# Side-chain chemistry at a minibinder interface with lumazine synthase

The site studied on bacterial 6,7-dimethyl-8-ribityllumazine synthase posed a problem of mixed chemistry. Aromatic and aliphatic side chains lay among charged and polar groups, so a binder had to cover nonpolar surface while accommodating its polar neighbors. Substitutions in an 83-residue minibinder were tried one at a time, each on the best design so far. All structures and outcomes were computational predictions, judged at the interface, and none was measured.

Target sequence: MYREINRTQVPQDIAKDFKIAVVYASWHPEIIDKLIEGAKSTAIEANVPEENLQYFQVAGSYEIPQMVECLARSQTYAAIVPLGCVVQGRTNHFDLICNMLSTSLDQIGRKHAVAVSFGIVTAKDMDQAISRADGTKGNKGQEAMNAALSLAVSMKSAQ

Starting binder: SNVDHSSLTEPQRMEVADLFLENVEKFFGNASSQEIFAALKDPKIREKYRQEYEKFEQEMREKGYSPEEVAFLRYLYEMLMAQ

The two are predicted to dock like this:
Amino acid sequence: MYREINRTQVPQDIAKDFKIAVVYASWHPEIIDKLIEGAKSTAIEANVPEENLQYFQVAGSYEIPQMVECLARSQTYAAIVPLGCVVQGRTNHFDLICNMLSTSLDQIGRKHAVAVSFGIVTAKDMDQAISRADGTKGNKGQEAMNAALSLAVSMKSAQ
Amino acid sequence: SNVDHSSLTEPQRMEVADLFLENVEKFFGNASSQEIFAALKDPKIREKYRQEYEKFEQEMREKGYSPEEVAFLRYLYEMLMAQ
Repeated sequence: MYREINRTQVPQDIAKDFKIAVVYASWHPEIIDKLIEGAKSTAIEANVPEENLQYFQVAGSYEIPQMVECLARSQTYAAIVPLGCVVQGRTNHFDLICNMLSTSLDQIGRKHAVAVSFGIVTAKDMDQAISRADGTKGNKGQEAMNAALSLAVSMKSAQ
Repeated sequence: SNVDHSSLTEPQRMEVADLFLENVEKFFGNASSQEIFAALKDPKIREKYRQEYEKFEQEMREKGYSPEEVAFLRYLYEMLMAQ
């Protein structure tokens, strides 16, 4: 029987020393601001000091992997939380773009042994994108921070 | 590489992304993302696709797409080839 981890609680004595990079895109500020707030509130509840959250702005979601790799290479951060939004155009192959982004971020995290989560909203239209940030169907920023912290704790404990 | 694509607007990025995906579909047909990633591990397929991509990029230049748009197209191509 596989026990799924669905807790929001992170061991508080470990997370108090975490430095976390939040990398966010400039486009769709109404969505990105909600993702940032969800991520920030999640980290604070896990006892990450607010001063340990460092924010890095990039132009769009496509620039996120480059910034994440720069930050991962530094070995400064226990976790990196990318926050972005990509909305489908006219093609049915939109999933390729989404998979390229998610696979690139996963590869960076594994290459540099840094917890990197996936907080890029990938949506067919703006209504779907908004619903993934505004609490209607959760908050992707909250989910991405929780996933990143959980992984960072596990990686720290395995060392 | 010397051209900053980060200045593109979101509609411009969507247009270039759509063009990129249409060219991928032309080369790989209806293959899934995972099939495309696996195919690109074969050096012969990689080289054939690289040649197709270079022709496509040149066509975009000739059609008058800006250096920033072409740089973004190449960025997407390079991200795919890095998978």

In the starting model, binder helix 1 ran from the target's Trp27 and His28 to the loop carrying Arg90, Thr91 and His93. Helix 2 met the target helix bearing Leu96, Asn99 and Met100, while helix 4 lay against the target's Tyr62 and Met100.

## The Arg90 loop, Tyr62 and Leu96 on the target

D18Q, in binder helix 1, was predicted to weaken affinity and was not kept. Asp18 had packed against the target's Gly89, Arg90 and Thr91, forming a salt bridge with Arg90 and a hydrogen bond to its backbone. Neutral Gln18 hydrogen-bonded to the backbones of Arg90 and Thr91 but lost the salt bridge and the packing on Thr91. A new backbone hydrogen bond also joined binder Ala31 to target His93, yet the extra bonding apparently could not replace the charge pair.

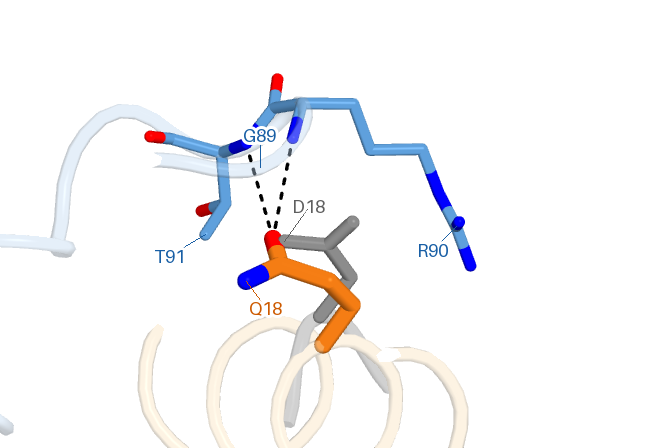
D18Q beside target Gly89, Arg90 and Thr91, with the old side chain in gray, the new one in orange and target residues in blue. In every panel, a dashed line is a polar contact in that particular model; a bond that most other predictions lack is treated as absent in the text.

What F72Y produced in helix 4 was much weaker predicted binding, and it was discarded. Both rings packed on the target's Tyr62, while elsewhere binder Thr9 lost contact with target Trp27 and binder Asp18 with target Thr91. The added hydroxyl found no hydrogen-bond partner on the target and may have been too bulky or polar here, although the contacts did not account for so large an effect.

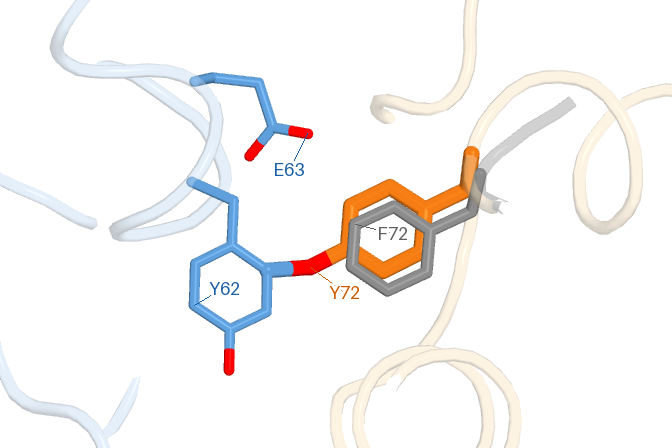
F72Y with target Tyr62 and Glu63.

Introduced into helix 2, I36G was a large setback for predicted binding and was dropped. Ile36 had only grazed the target's Leu96, and Gly36 made no stable contact. Binder Ser33 stopped packing on target Asn99, while binder Gln83 gained a hydrogen bond to target Thr103. Glycine favors helices poorly and leaves a gap where isoleucine stood, so the cost probably arose in the binder's own structure.

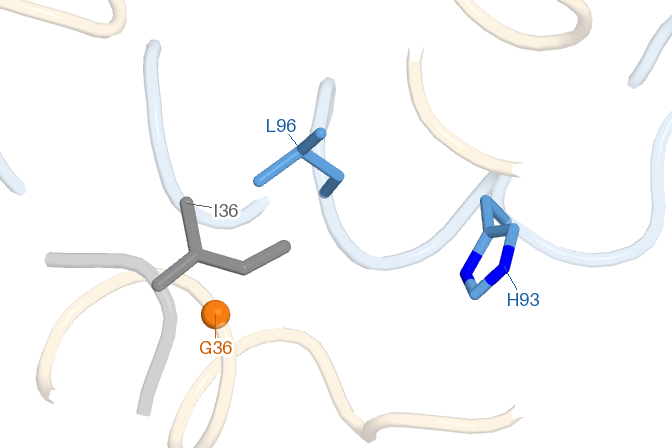
I36G with target His93 and Leu96.

Introducing D18E lowered predicted binding, so Asp18 stayed. Glu18 still packed on the target's Gly89, Arg90 and Thr91 and added hydrogen bonds to Thr91, but it formed no salt bridge with Arg90. Negative charge alone was evidently insufficient, as the extra methylene seemed to carry the carboxylate out of position.

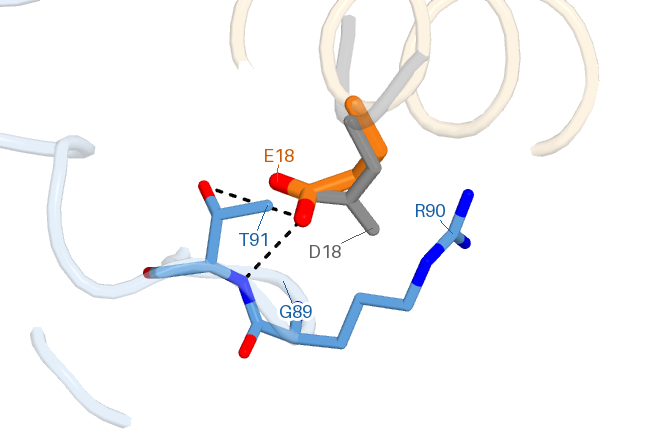
D18E with target Gly89, Arg90 and Thr91.

The L21M variant was impaired in computed binding and was set aside. From helix 1, Leu21 had reached the target's Thr91, His93, Leu96 and Ile97, and Met21 retained all of these except Leu96. A branched side chain probably filled this junction of loop and helix better than a linear, flexible one.

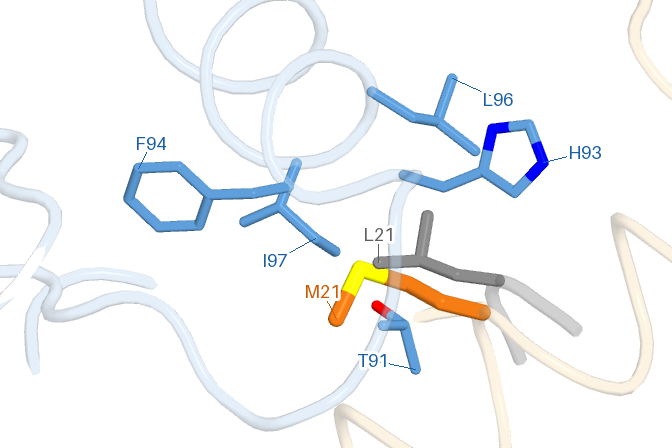
L21M among target Thr91, His93, Phe94, Leu96 and Ile97.

## Target Tyr62 and the helix carrying Met100

The modeled complex suggested that L76A loosened binding relative to the best design so far, and it was not adopted. Leu76, in helix 4, had packed on the target's Tyr62, whereas Ala76 merely brushed Met100. A methyl group was presumably too short to cover the aromatic ring.

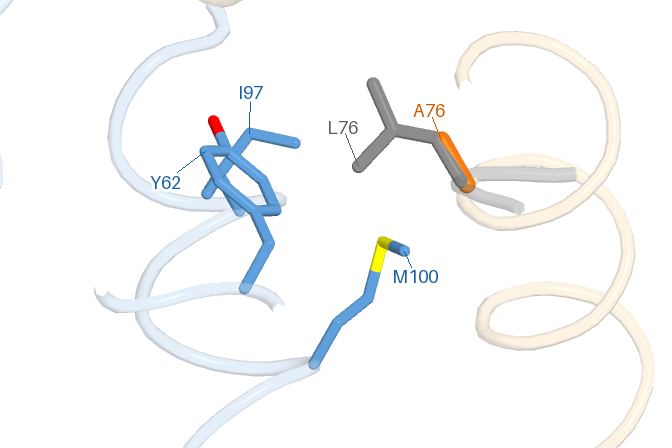
L76A with target Tyr62, Ile97 and Met100.

S33T, in helix 2, left predicted affinity about as it was, and serine was retained. Ser33 had hydrogen-bonded to the target's Asp95 and Asn99 and packed on Leu96 and Asn99. Thr33 preserved the packing and the Asp95 bond but exchanged the Asn99 bond for one to the Leu96 backbone, while binder Asp18 lost its packing on target Thr91. Either small hydroxyl side chain appeared to suit this polar edge.

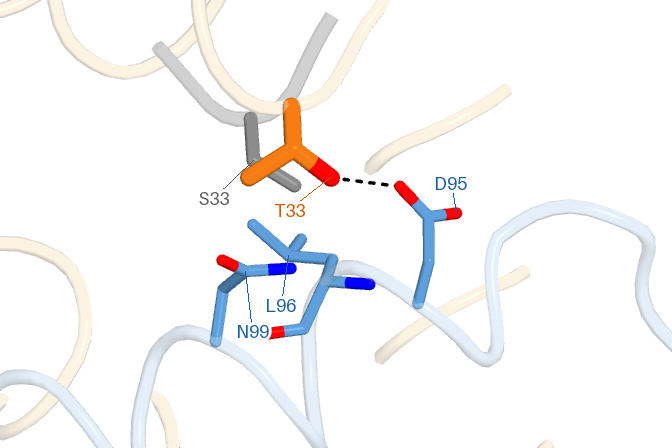
S33T with target Asp95, Leu96 and Asn99.

What F72L produced was tighter predicted binding, and this became the best design so far. Leu72 packed on the target's Tyr62, as phenylalanine had. Binder Thr9 lost contact with target Trp27, just as with F72Y, so that loss could not explain the opposite outcomes. The order of leucine, phenylalanine and tyrosine suggested that a smaller nonpolar group fitted best, although the contacts did not show why.

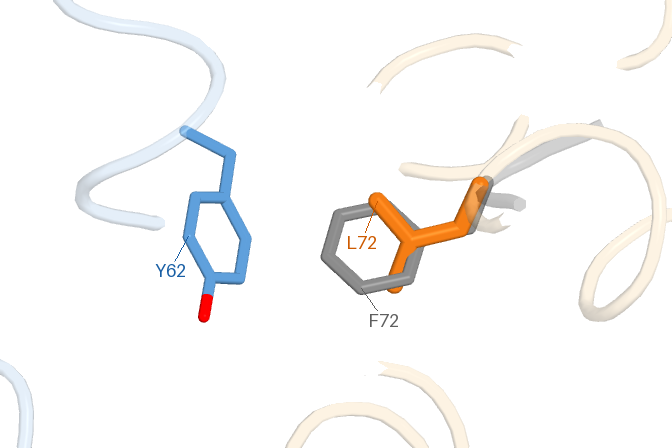
F72L beside target Tyr62.

Introduced into the design carrying Leu72, L80E was roughly neutral for predicted binding and was not carried forward. Glu80 packed on the target's Met100 as Leu80 had, and binder Leu76 gained contact with Met100. The methylenes of glutamate may have supplied enough nonpolar surface at this helix 4 position while its charge faced solvent.

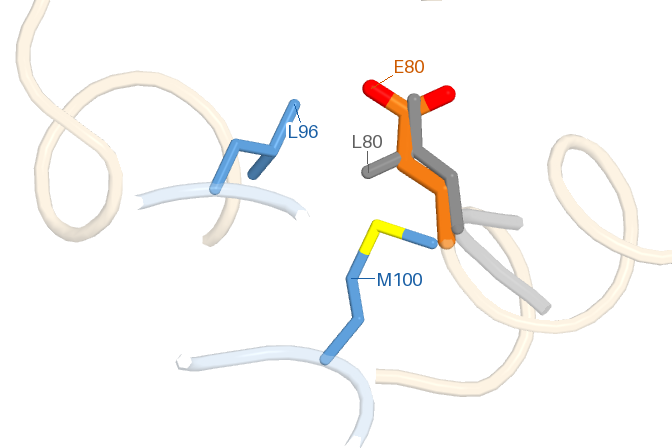
L80E with target Leu96 and Met100.

## Charged residues and loops around the site

Introducing A31K left predicted binding essentially intact, and alanine remained. In this binder loop, both side chains made only marginal contact with the target's His93. Lysine found no charged partner on the target and probably extended into solvent.

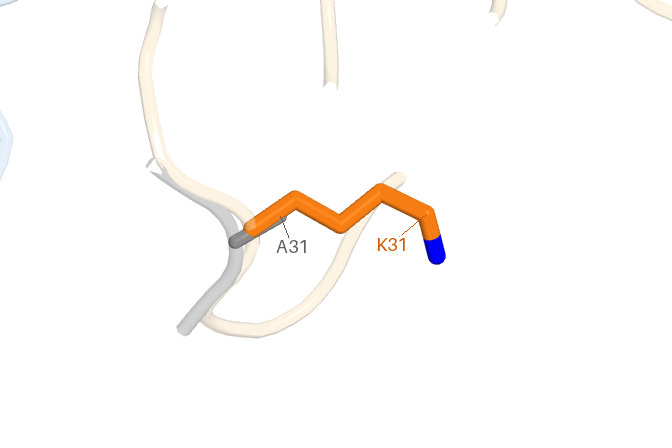
A31K, with no target residue close enough to be drawn.

In modeled binding, the E15F variant was impaired, and it was rejected. Glu15, in helix 1, had formed a salt bridge with the target's Arg90, which Phe15 scarcely reached. Binder Thr9 regained contact with target Trp27, but that did not appear to offset the loss. As at position 18, Arg90 seemed to call for a well-placed carboxylate.

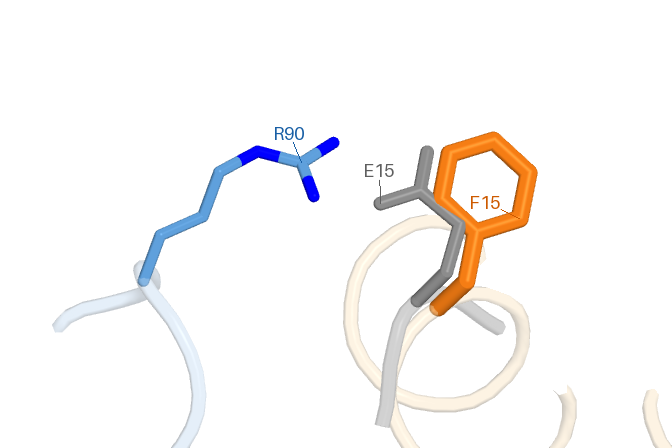
E15F beside target Arg90.

The model indicated that R13H loosened binding compared with the best design so far, so arginine was kept. Arg13, in helix 1, had formed a salt bridge with the target's Glu63. His13 hydrogen-bonded to Glu63 instead and packed on Trp27 and Tyr62, and binder Ala17 also met Tyr62. The shorter, mostly neutral histidine thus touched more of the target, but those contacts were apparently worth less than the ion pair.

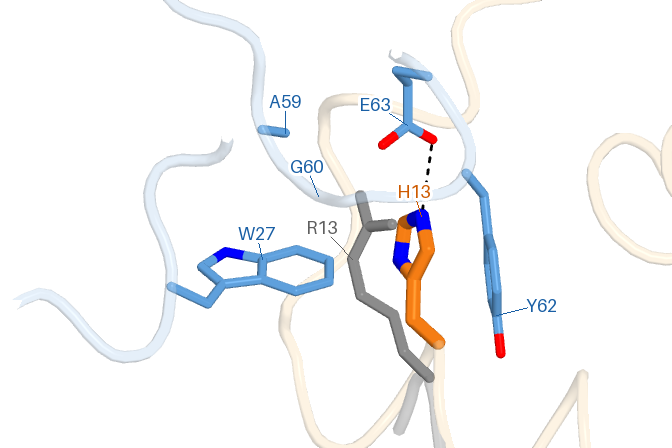
R13H with target Trp27, Ala59, Gly60, Tyr62 and Glu63.

## The binder's termini and the target's Arg90 loop

Q83L, at the binder's C-terminus, improved predicted affinity and was carried forward alongside F72L. In the preceding design, Gln83 had packed on the target's Met100 and Thr103 without the hydrogen bonds seen in the starting model. Leu83 retained that packing and extended it to Ser104. Replacing an amide that lacked a target partner with a hydrocarbon probably gave better cover to this face of the helix.

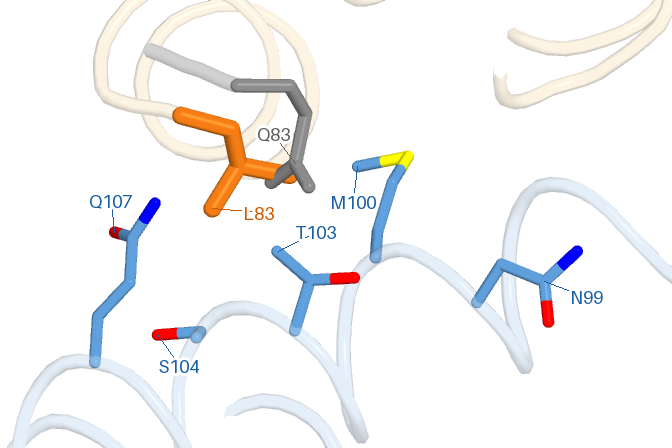
Q83L with target Asn99, Met100, Thr103, Ser104 and Gln107.

What D18A produced was weaker predicted binding, and aspartate was again retained. Ala18 still packed on the target's Arg90 but lost the salt bridge, the backbone hydrogen bond and the contacts with Gly89 and Thr91. Binder Ala17 gained contact with target Tyr62. Glutamine, glutamate and alanine had all given up the salt bridge at position 18, making its loss the likeliest common cause.

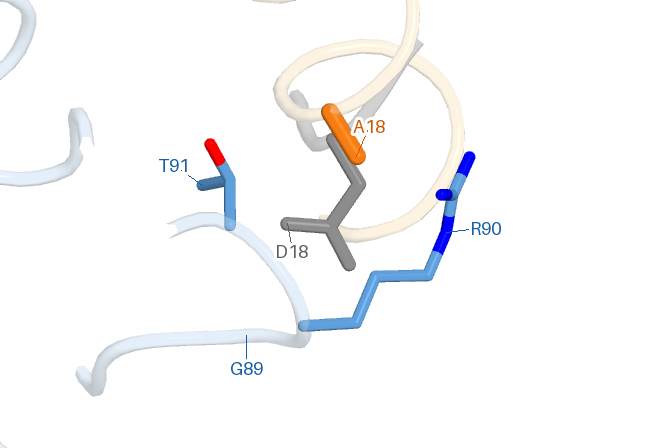
D18A with target Gly89, Arg90 and Thr91.

Introduced into the binder's N-terminal loop, H5F was an improvement for predicted binding and joined F72L and Q83L in the best design so far. His5 had packed on the target's Glu63 and hydrogen-bonded to it, whereas Phe5 kept only the packing. The contacts did not explain the gain. An exposed hydrogen bond may have contributed little, and the phenyl ring may have covered the aliphatic part of Glu63 more effectively.

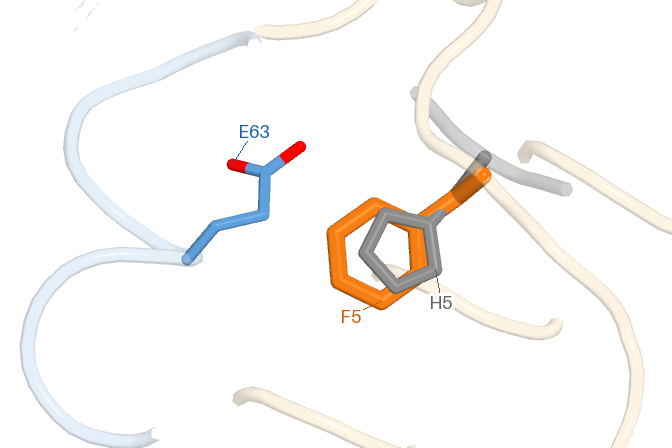
H5F beside target Glu63.

Introducing L8F into the same loop sharply lowered predicted binding, and it was not kept. Leucine and phenylalanine both made only slight contact with the target's Trp27, but binder Leu72 lost its packing on target Tyr62. The larger ring may have disturbed the binder's internal packing and shifted helix 4, a cost that would have been felt away from the substitution itself.

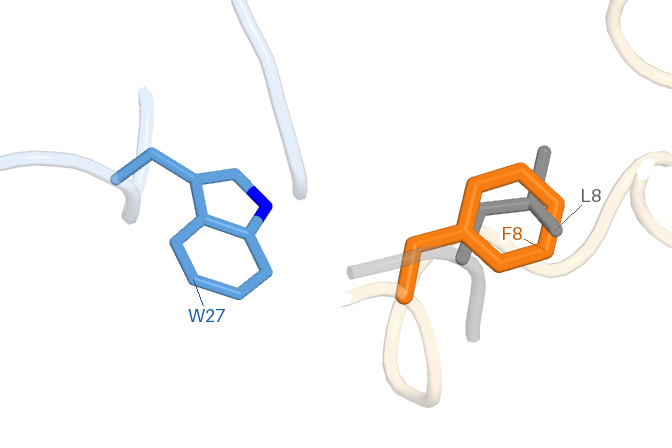
L8F beside target Trp27.

## What the target favored

The best design overall carried H5F, F72L and Q83L. Its predicted binding was far better than that of the starting design, and its interface was modeled with confidence.

Final binder: SNVDFSSLTEPQRMEVADLFLENVEKFFGNASSQEIFAALKDPKIREKYRQEYEKFEQEMREKGYSPEEVALLRYLYEMLMAL

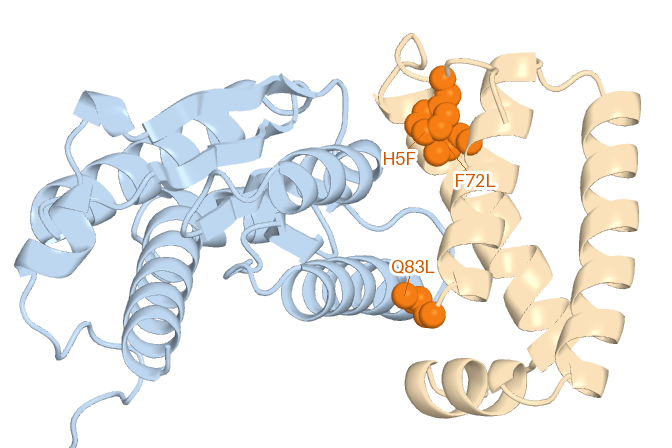
The final complex, with the target in pale blue, the binder in pale orange and the side chains that differ from the start as orange spheres.

The predictions favored a nonpolar center flanked by well-placed charge pairs. The target's Arg90 was best served by aspartate at binder position 18 and glutamate at 15, and its Glu63 by arginine at 13. Binder Glu22 also paired with Arg90, but was not varied.

Among the residues tried, leucine was preferred at binder positions 72 and 76 against the target's Tyr62, at 21 against Leu96 and Ile97, and at 83 against Met100, Thr103 and Ser104. Phenylalanine was preferred to histidine at position 5. Binder Phe20, Phe37, Tyr75 and Met79 added to the central packing, though their importance went untested. Position 33 accepted serine or threonine, 31 tolerated lysine and 80 tolerated glutamate.

The predictions argued against trading a salt bridge for additional hydrogen bonds or packing, and against shortening Leu76 to alanine. The largest penalties came from tyrosine at binder position 72, glycine at 36 and phenylalanine at 8. The last two replaced residues that hardly met the target, which suggested that side chains supporting the binder's shape needed as much care as those at the interface.